The starting design is an antibody Fv modelled against the KH domain of K homology domain-containing protein 4 from Mycosarcoma maydis.

Target: FEVRFQIELANEHREFISGKKNGKVNKVMKQCGVRIKFETFNDYNFLIDVSGNDRNGVLQGLGLLQEELP

Starting design: VH: EVQLVQSGAEVKKPGESLKISCKGSGYGLTLVPMGWVRQMPGKGLEWMGDIIMVFNIINYSEKFKVQVTISADKSISTAYLQWSSLKASDTAMYYCARNMLLEETKEPVGIAYWGQGTLVTVSS VL: DIVMTQTPLSLSVTPGQPASISCRSSQSLVGYNGDNLLHWYLQKPGQSPQLLIYKASTRASGVPDRFSGSGSGTDFTLKISRVEAEDVGVYYCSQNISLSETFGQGTKVEIK

Predicted structure:
Amino acid sequence: FEVRFQIELANEHREFISGKKNGKVNKVMKQCGVRIKFETFNDYNFLIDVSGNDRNGVLQGLGLLQEELP
Amino acid sequence: EVQLVQSGAEVKKPGESLKISCKGSGYGLTLVPMGWVRQMPGKGLEWMGDIIMVFNIINYSEKFKVQVTISADKSISTAYLQWSSLKASDTAMYYCARNMLLEETKEPVGIAYWGQGTLVTVSS
Amino acid sequence: DIVMTQTPLSLSVTPGQPASISCRSSQSLVGYNGDNLLHWYLQKPGQSPQLLIYKASTRASGVPDRFSGSGSGTDFTLKISRVEAEDVGVYYCSQNISLSETFGQGTKVEIK
């Protein structure tokens, strides 16, 4: 089965969390064994989907992404 | 030090509502799940569900998802468990429970922190 | 839900003798990084549960080294090398690989 969380964040954080050429996001995906997907939502916010086969990996991924917020 | 302090014991009648609380202290992140565990008299531990306060992500055990509501107020680091209409079968000890977060990896591991329990007695 | 099955459900031990508790899961508990997401708890009489072992084999802080955990995948064992009076209580295994965490039925350990 799959564990999936979706989070809504302000658009101004998008590049900061993803890093240059998605470098930060790619590191988190590799480290935690998760898939992370960014989706446009509206003029103010975007969505982050974090999913994987391991609840702890998904929660670890969310924690690492939260550390990238200013 | 991480501490989880629960609201006091409750004596209720069937059909009454109830909201019990668990206040956490000594932790800086609200990303770690705060869970609820039921223990019926003389029985084992049952995970009911948990909440990730910072994102308001709530996960329920299939058994409990229609029986209780889990919520939180992250501004005071407090999780809640509530019933709209209590039954005698809800008589139990209820623990709040928080995973330990490994500092280096941010990985949540086992439930390292437990509240003192809230005894709920429902009888006519 | 992942079913956790403990054996035995009750164990009566002479002080100073070893004890062994088995936990079996209905699915593999091996996470992405190879860790076994299986944890052990002790609930002493009248107390809240306390974490003993996490990730199958790592002792929690303050837990005596007479407690050890082993196993992988679906089969796990908690051992107490020499049971002391303070070790009485109910031992539970649990998994947190899935969103729906589950506990074993518990193993009551008492002194003969």

Binder residues carry H: or L: for the heavy or light chain, and target residues have no prefix. Numbering is sequential along each chain. Nothing here is measured: the structures are predictions, and each outcome comes from comparing computed interfaces.

The heavy chain covers a hydrophobic patch, with H:Leu31, H:Pro33, H:Ile52, H:Phe55 and H:Ile57 spread over strand residues Phe5 and Ile7 and helix residues Leu59, Leu62 and Gly63. Near the start of that helix, Arg55 forms salt bridges with H:Asp50 and L:Glu101, and its backbone hydrogen-bonds to that of L:Ile97. This design is our first baseline, the running best against which each mutant is judged.

## Mutant 1

Problem: H:Leu31 rests on Leu62 and Gly63, while H:Glu107 grazes Asn56 and Gln60. Give me a call on H:L31V with H:E107R: keep, cut, or indifferent?

Solution: Keep; predicted binding improves greatly, and this becomes the baseline. H:Val31 holds the same partners, while H:Arg107 forms a salt bridge with Asp54, lies against Asn56 and hydrogen-bonds to Gln60. Reversing a negative charge near Asp54 plausibly helps, though the pair shares the credit.

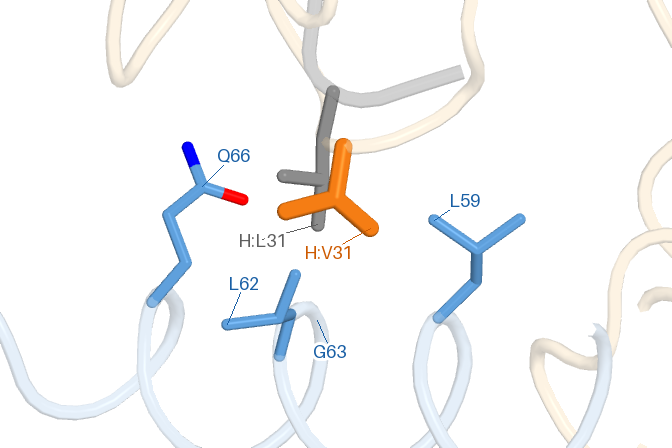
H:L31V beside Leu59, Leu62, Gly63 and Gln66, with the old side chain gray, the new one orange and target residues blue. These views use one predicted model apiece and draw its polar contacts as dashes; the text counts only contacts that most of the models share.

## Mutant 2

Problem: L:Gly31 just reaches Asp54. What would you expect from L:G31A?

Solution: Expect weaker binding, so the baseline stands. Alanine's contact is equally faint, and a backbone hydrogen bond to Asn56 passes from L:Asn96 to H:Pro108. The loop may prefer glycine's flexibility with its present neighbours.

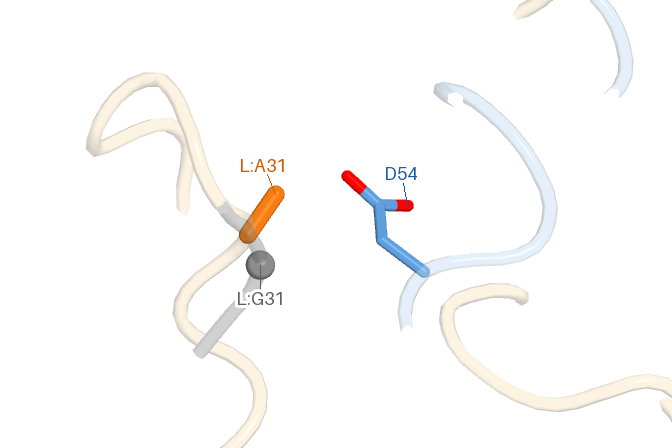
L:G31A beside Asp54.

## Mutant 3

Problem: H:Ile52 lies against Phe5 and Leu59. Is H:I52V likely to make the binder stickier?

Solution: No, predicted binding is about unchanged, and isoleucine stays. The shorter valine leaves Phe5 and only brushes Leu59, so the patch seems to tolerate a small gap.

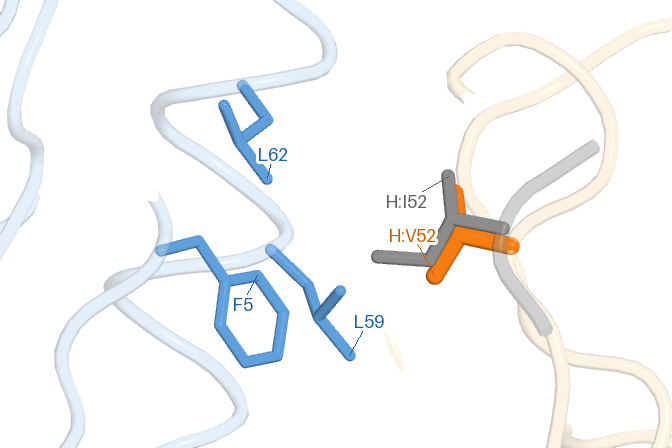
H:I52V with Phe5, Leu59 and Leu62.

## Mutant 4

Problem: H:Phe55 contacts Ile7, Gln66 and Leu69. Your call on H:F55Y: keep, cut, or indifferent?

Solution: Indifferent; modelled binding is flat, and phenylalanine stays. Tyrosine retains Ile7 and hydrogen-bonds to Gln66 but gives up Leu69. The polar gain may simply offset the lost packing.

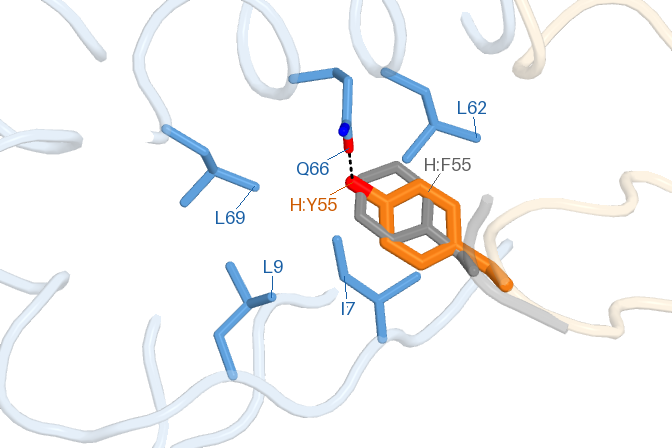
H:F55Y among Ile7, Leu62, Gln66 and Leu69.

## Mutant 5

Problem: L:Leu37 makes only glancing contact with Asp54 and Asn56. What would you expect if we apply L:L37T?

Solution: Expect stronger binding, and carry this mutation forward. Threonine merely skims Asn56, while L:Leu99 regains a contact with Val3. A smaller, more polar residue may suit these polar neighbours, but the contacts offer little explanation.

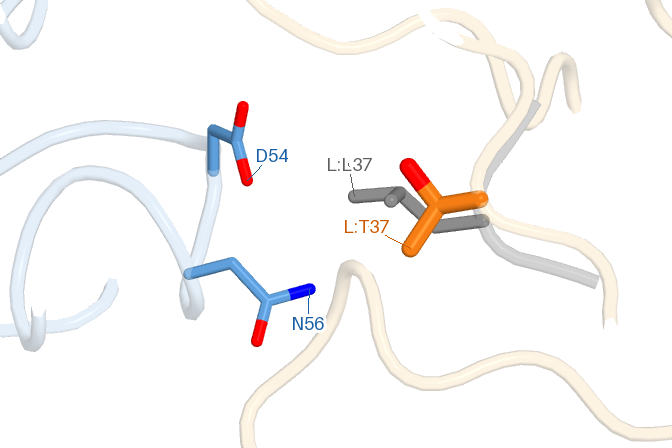
L:L37T near Asp54 and Asn56.

## Mutant 6

Problem: H:Phe55 covers Ile7 and Gln66. L:Tyr32 rests on Cys32 and Gly33, hydrogen-bonds to the Lys30 backbone and makes a backbone hydrogen bond to Asp54. Are H:F55S and L:Y32D together likely to make the binder stickier?

Solution: No, it is predicted to be less sticky, and both are dropped. Serine hardly reaches Ile7. Aspartate keeps Gly33 and bonds to the Asn53 backbone, losing tyrosine's other contacts. Lost hydrophobic cover or a negative charge near Asp54 could be responsible.

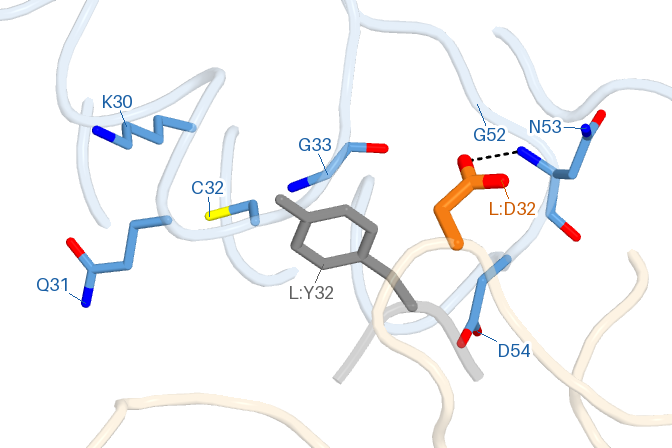
L:Y32D with Lys30, Cys32, Gly33, Asn53 and Asp54.

## Mutant 7

Problem: H:Val31 sits against Leu62, Gly63 and Gln66. Give me a call on H:V31M: keep, cut, or indifferent?

Solution: Cut; computed binding worsens. Methionine touches the same residues, so the contacts alone do not explain the loss. Perhaps compact valine fits the helix surface at Gly63 better than a long, flexible side chain.

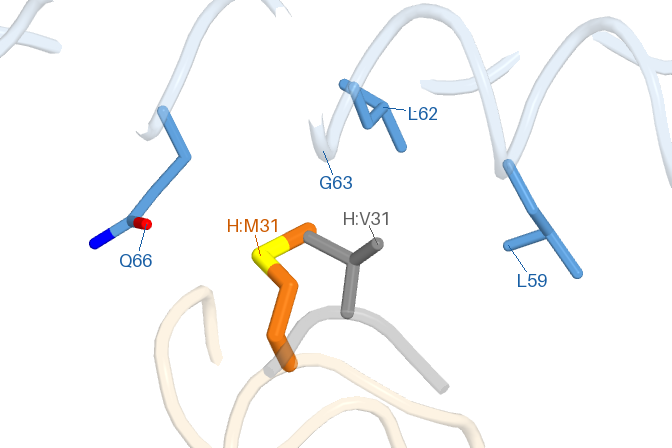
H:V31M against Leu59, Leu62, Gly63 and Gln66.

## Mutant 8

Problem: H:Leu29 lightly brushes Gln66. What should we expect from H:L29T?

Solution: Expect roughly unchanged binding, which leaves the baseline alone. Threonine touches Gln66 just as lightly, and H:Asn59 settles against Phe5. The side chain at H:29 appears to contribute little.

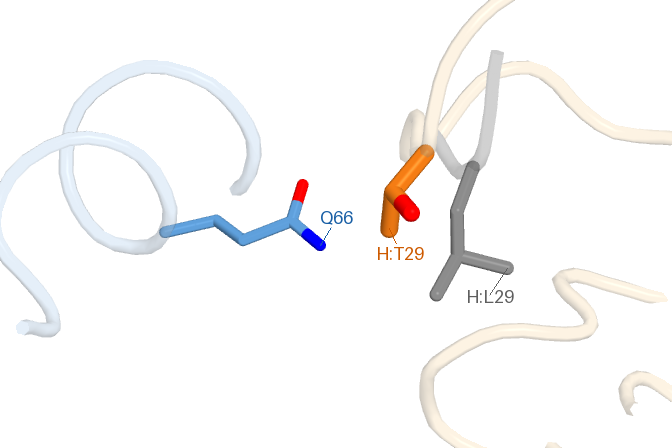
H:L29T near Gln66.

## Mutant 9

Problem: L:Ile97 contacts Phe1 and Asp54 and pairs backbone to backbone with Arg55. Is L:I97V likely to tighten the grip?

Solution: No, the predicted grip is much the same, and isoleucine remains. Valine loses Phe1 but preserves the Asp54 contact and the backbone bond, which apparently suffices here.

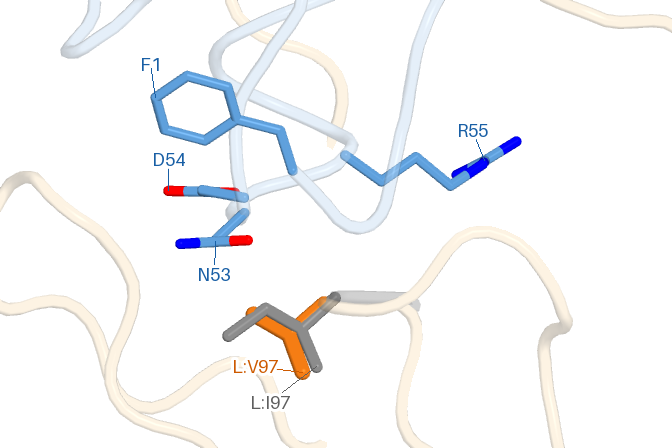
L:I97V with Phe1, Asn53, Asp54 and Arg55.

## Mutant 10

Problem: L:Tyr32 still engages Lys30, Cys32, Gly33 and Asp54, and L:Leu99 lies on Val3 and Phe5. Keep, cut, or indifferent for L:Y32F plus L:L99A?

Solution: Indifferent; predicted binding is level, so neither is adopted. Without the hydroxyl, phenylalanine loses only the Lys30 bond, while alanine scarcely reaches Val3 and Arg55. Neither that bond nor leucine's bulk looks essential.

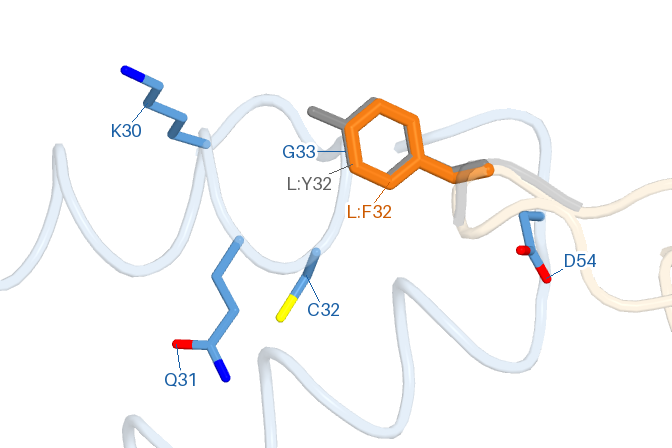
L:Y32F beside Lys30, Cys32, Gly33 and Asp54.

## Mutant 11

Problem: H:Arg107 bridges to Asp54 and contacts Asn56 and Gln60. L:Gly31 grazes Asp54, and L:Tyr32 spans Lys30, Cys32, Gly33 and Asp54. What would you expect from H:R107K, L:G31A and L:Y32V together?

Solution: Expect stronger binding; all three enter the baseline. Lysine preserves arginine's contacts, L:Ala31 now presses against Asp54, and L:Val32 only skims Gly33 and Asn53. Elsewhere, H:Asn99 hydrogen-bonds to Arg55, H:Leu29 gains a backbone bond to Gln66, and H:Phe55 reaches Leu62.

Recall that L:G31A alone is unfavorable. A smaller neighbour may let alanine settle differently, or the other mutations may outweigh its cost. This mutant cannot separate those explanations.

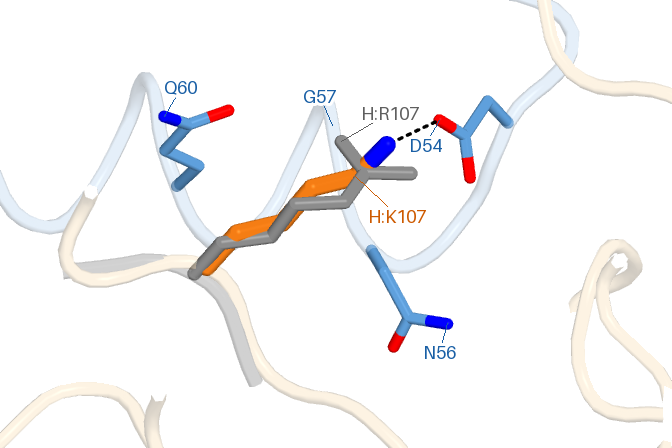
H:R107K with Asp54, Asn56, Gly57 and Gln60.

## Mutant 12

Problem: H:Asn59 sits at the fringe of Phe5. Is H:N59T likely to make the binder stickier?

Solution: No, modelled binding hardly moves, and asparagine stays. Threonine is just as marginal to Phe5, which probably leaves it little to gain or lose.

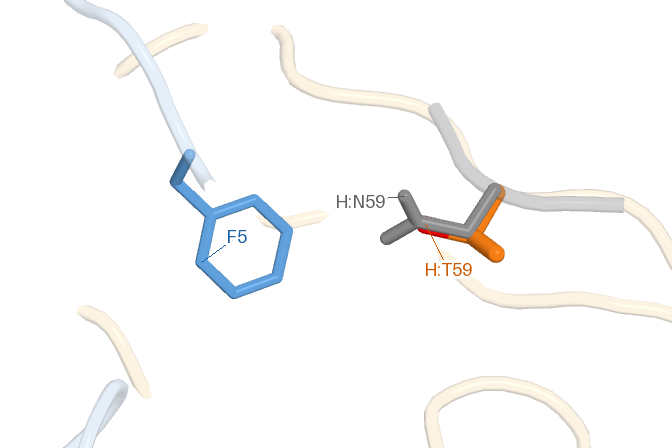
H:N59T near Phe5.

## Mutant 13

Problem: H:Met34 has no lasting contact with the target, H:Ile52 meets Phe5 and Leu59, and L:Thr37 skims Asn56. What is your call on H:M34I, H:I52V and L:T37Y together?

Solution: Cut; predicted binding worsens. H:Ile34 stays off the interface, H:Val52 withdraws from Phe5, and L:Tyr37 leans on Asn56, while H:Asn99 loses its bond to Arg55. Since H:I52V alone is neutral on an earlier baseline, suspicion falls on the bulky tyrosine or an indirect effect of H:Ile34.

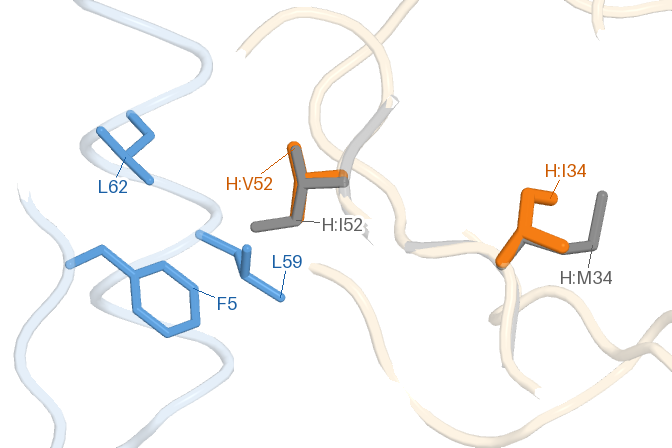
H:I52V and H:M34I, shown with Phe5, Leu59 and Leu62.

## Mutant 14

Problem: L:Ile97 still touches Phe1 and Asp54 and bonds to the Arg55 backbone. What would you expect from L:I97V on the present baseline?

Solution: Expect roughly unchanged binding again, with isoleucine retained. This time valine keeps Phe1 and loses Asp54. The backbone bond survives in both settings, suggesting that either branched hydrophobic residue supports the loop.

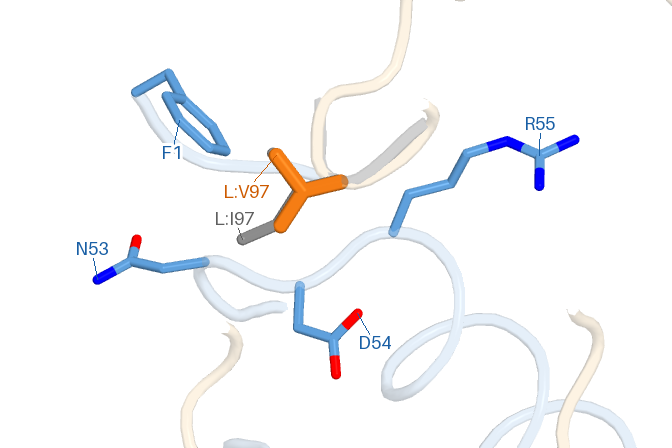
L:I97V among Phe1, Asn53, Asp54 and Arg55.

## Mutant 15

Problem: H:Val31 rests on Leu62 and Gly63, and L:Ser98 on Phe1. Is H:V31L with L:S98D likely to be stickier?

Solution: No, it is predicted to be far less sticky, and we discard both. Leucine adds Gln66 and aspartate keeps Phe1, but H:Leu29 loses its Gln66 bond and H:Phe55 leaves Leu62 and Gln66. A longer residue at H:31 may displace its neighbours, consistent with methionine's poor result, although a new charge beside Phe1 could also be costly.

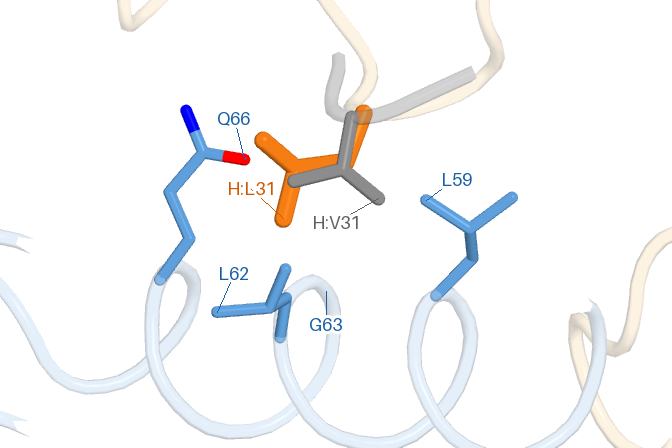
H:V31L beside Leu59, Leu62, Gly63 and Gln66.

## Mutant 16

Problem: H:Phe55 covers Ile7, Leu62, Gln66 and Leu69. H:Thr105 makes a backbone bond to Gln60, and L:Glu101 a salt bridge with Arg55. Keep, cut, or indifferent for H:F55L, H:T105H and L:E101Q together?

Solution: Cut; computed binding falls sharply. Histidine preserves the backbone bond, but leucine reaches only Ile7 and Leu62, and neutral glutamine cannot form the salt bridge. The hydrogen bonds from H:Asn99 to Arg55 and H:Leu29 to Gln66 also disappear. Lost charge pairing and reduced packing are both plausible causes.

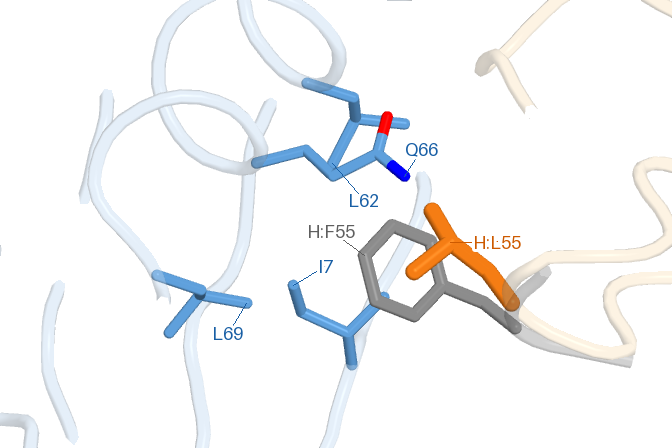
H:F55L with Ile7, Leu62, Gln66 and Leu69.

## Mutant 17

Problem: L:Ile97 lies against Phe1 and Asp54, its backbone bonded to Arg55. What would you expect from L:I97K?

Solution: Expect much weaker binding, so isoleucine stays. Lysine keeps the backbone bond and touches Asp54 without forming a salt bridge. Phe1 loses contact with this position, L:Ile2 and L:Ser98. Valine's tolerated loss of Phe1 is only local, whereas a long, charged side chain seems to unsettle the whole cluster.

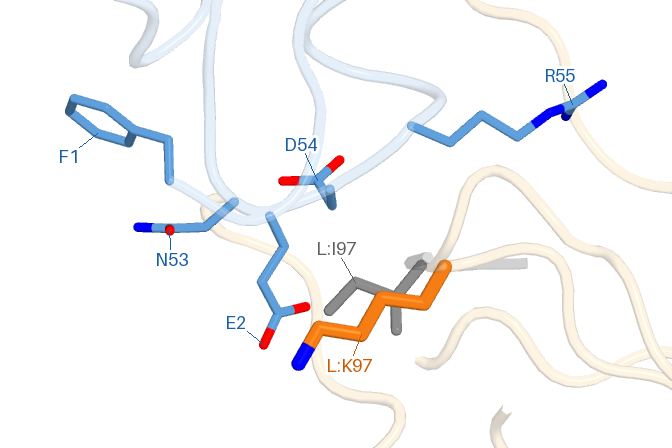
L:I97K near Phe1, Glu2, Asn53, Asp54 and Arg55.

## Mutant 18

Problem: H:Leu29 makes a backbone bond to Gln66, and H:Asn99 hydrogen-bonds to Arg55. Are H:L29V and H:N99L together likely to make the binder stickier?

Solution: No, predicted binding is about the same, and the baseline holds. Both bonds vanish, while H:Leu99 brushes Arg55, Asn56 and Leu59, and L:Glu101 gains packing against Arg55. Those bonds appear dispensable, or the shifted packing compensates.

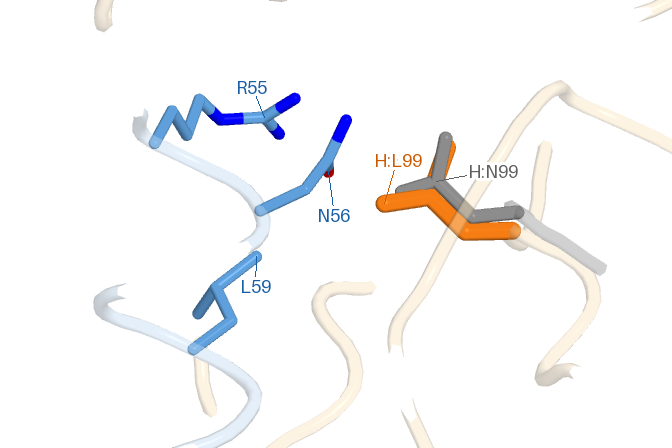
H:N99L with Arg55, Asn56 and Leu59.

## What the target wants

Mutant 11 is the best design overall, with a confidently modelled interface and predicted binding far better than the start. It carries H:L31V, H:E107K, L:G31A, L:Y32V and L:L37T.

Final design: VH: EVQLVQSGAEVKKPGESLKISCKGSGYGLTVVPMGWVRQMPGKGLEWMGDIIMVFNIINYSEKFKVQVTISADKSISTAYLQWSSLKASDTAMYYCARNMLLEETKKPVGIAYWGQGTLVTVSS VL: DIVMTQTPLSLSVTPGQPASISCRSSQSLVAVNGDNTLHWYLQKPGQSPQLLIYKASTRASGVPDRFSGSGSGTDFTLKISRVEAEDVGVYYCSQNISLSETFGQGTKVEIK

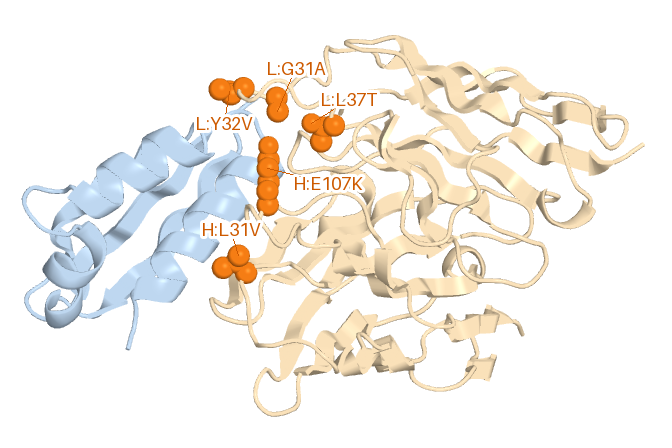
The final complex, with the target pale blue, the binder pale orange and side chains that differ from the start as orange spheres.

The predictions favor complementary charges around Asp54 and Arg55: lysine or arginine at H:107 for the former, and acidic H:Asp50 and L:Glu101 for the latter. None of these charges is tested alone. Beside them, L:97 does well with isoleucine or valine, its backbone paired with Arg55, while L:Asn96 hydrogen-bonds to Asn56.

Over the hydrophobic patch, the predictions favor compact valine at H:31, isoleucine or valine at H:52, and an aromatic ring at H:55. H:Pro33, H:Ile57 and H:Pro108 complete that surface, though they are never varied. On the light chain, small, polar threonine is preferred at L:37, and alanine at L:31 succeeds only in company with L:Val32 and H:Lys107. Positions H:29, H:59, H:99 and L:99 appear more forgiving.

The predictions argue against longer side chains at H:31 and lysine at L:97. With less certainty, because these mutations come in combinations, they also discourage removing the ring at H:55, neutralizing L:Glu101, placing tyrosine at L:37, or putting aspartate at L:32 or L:98.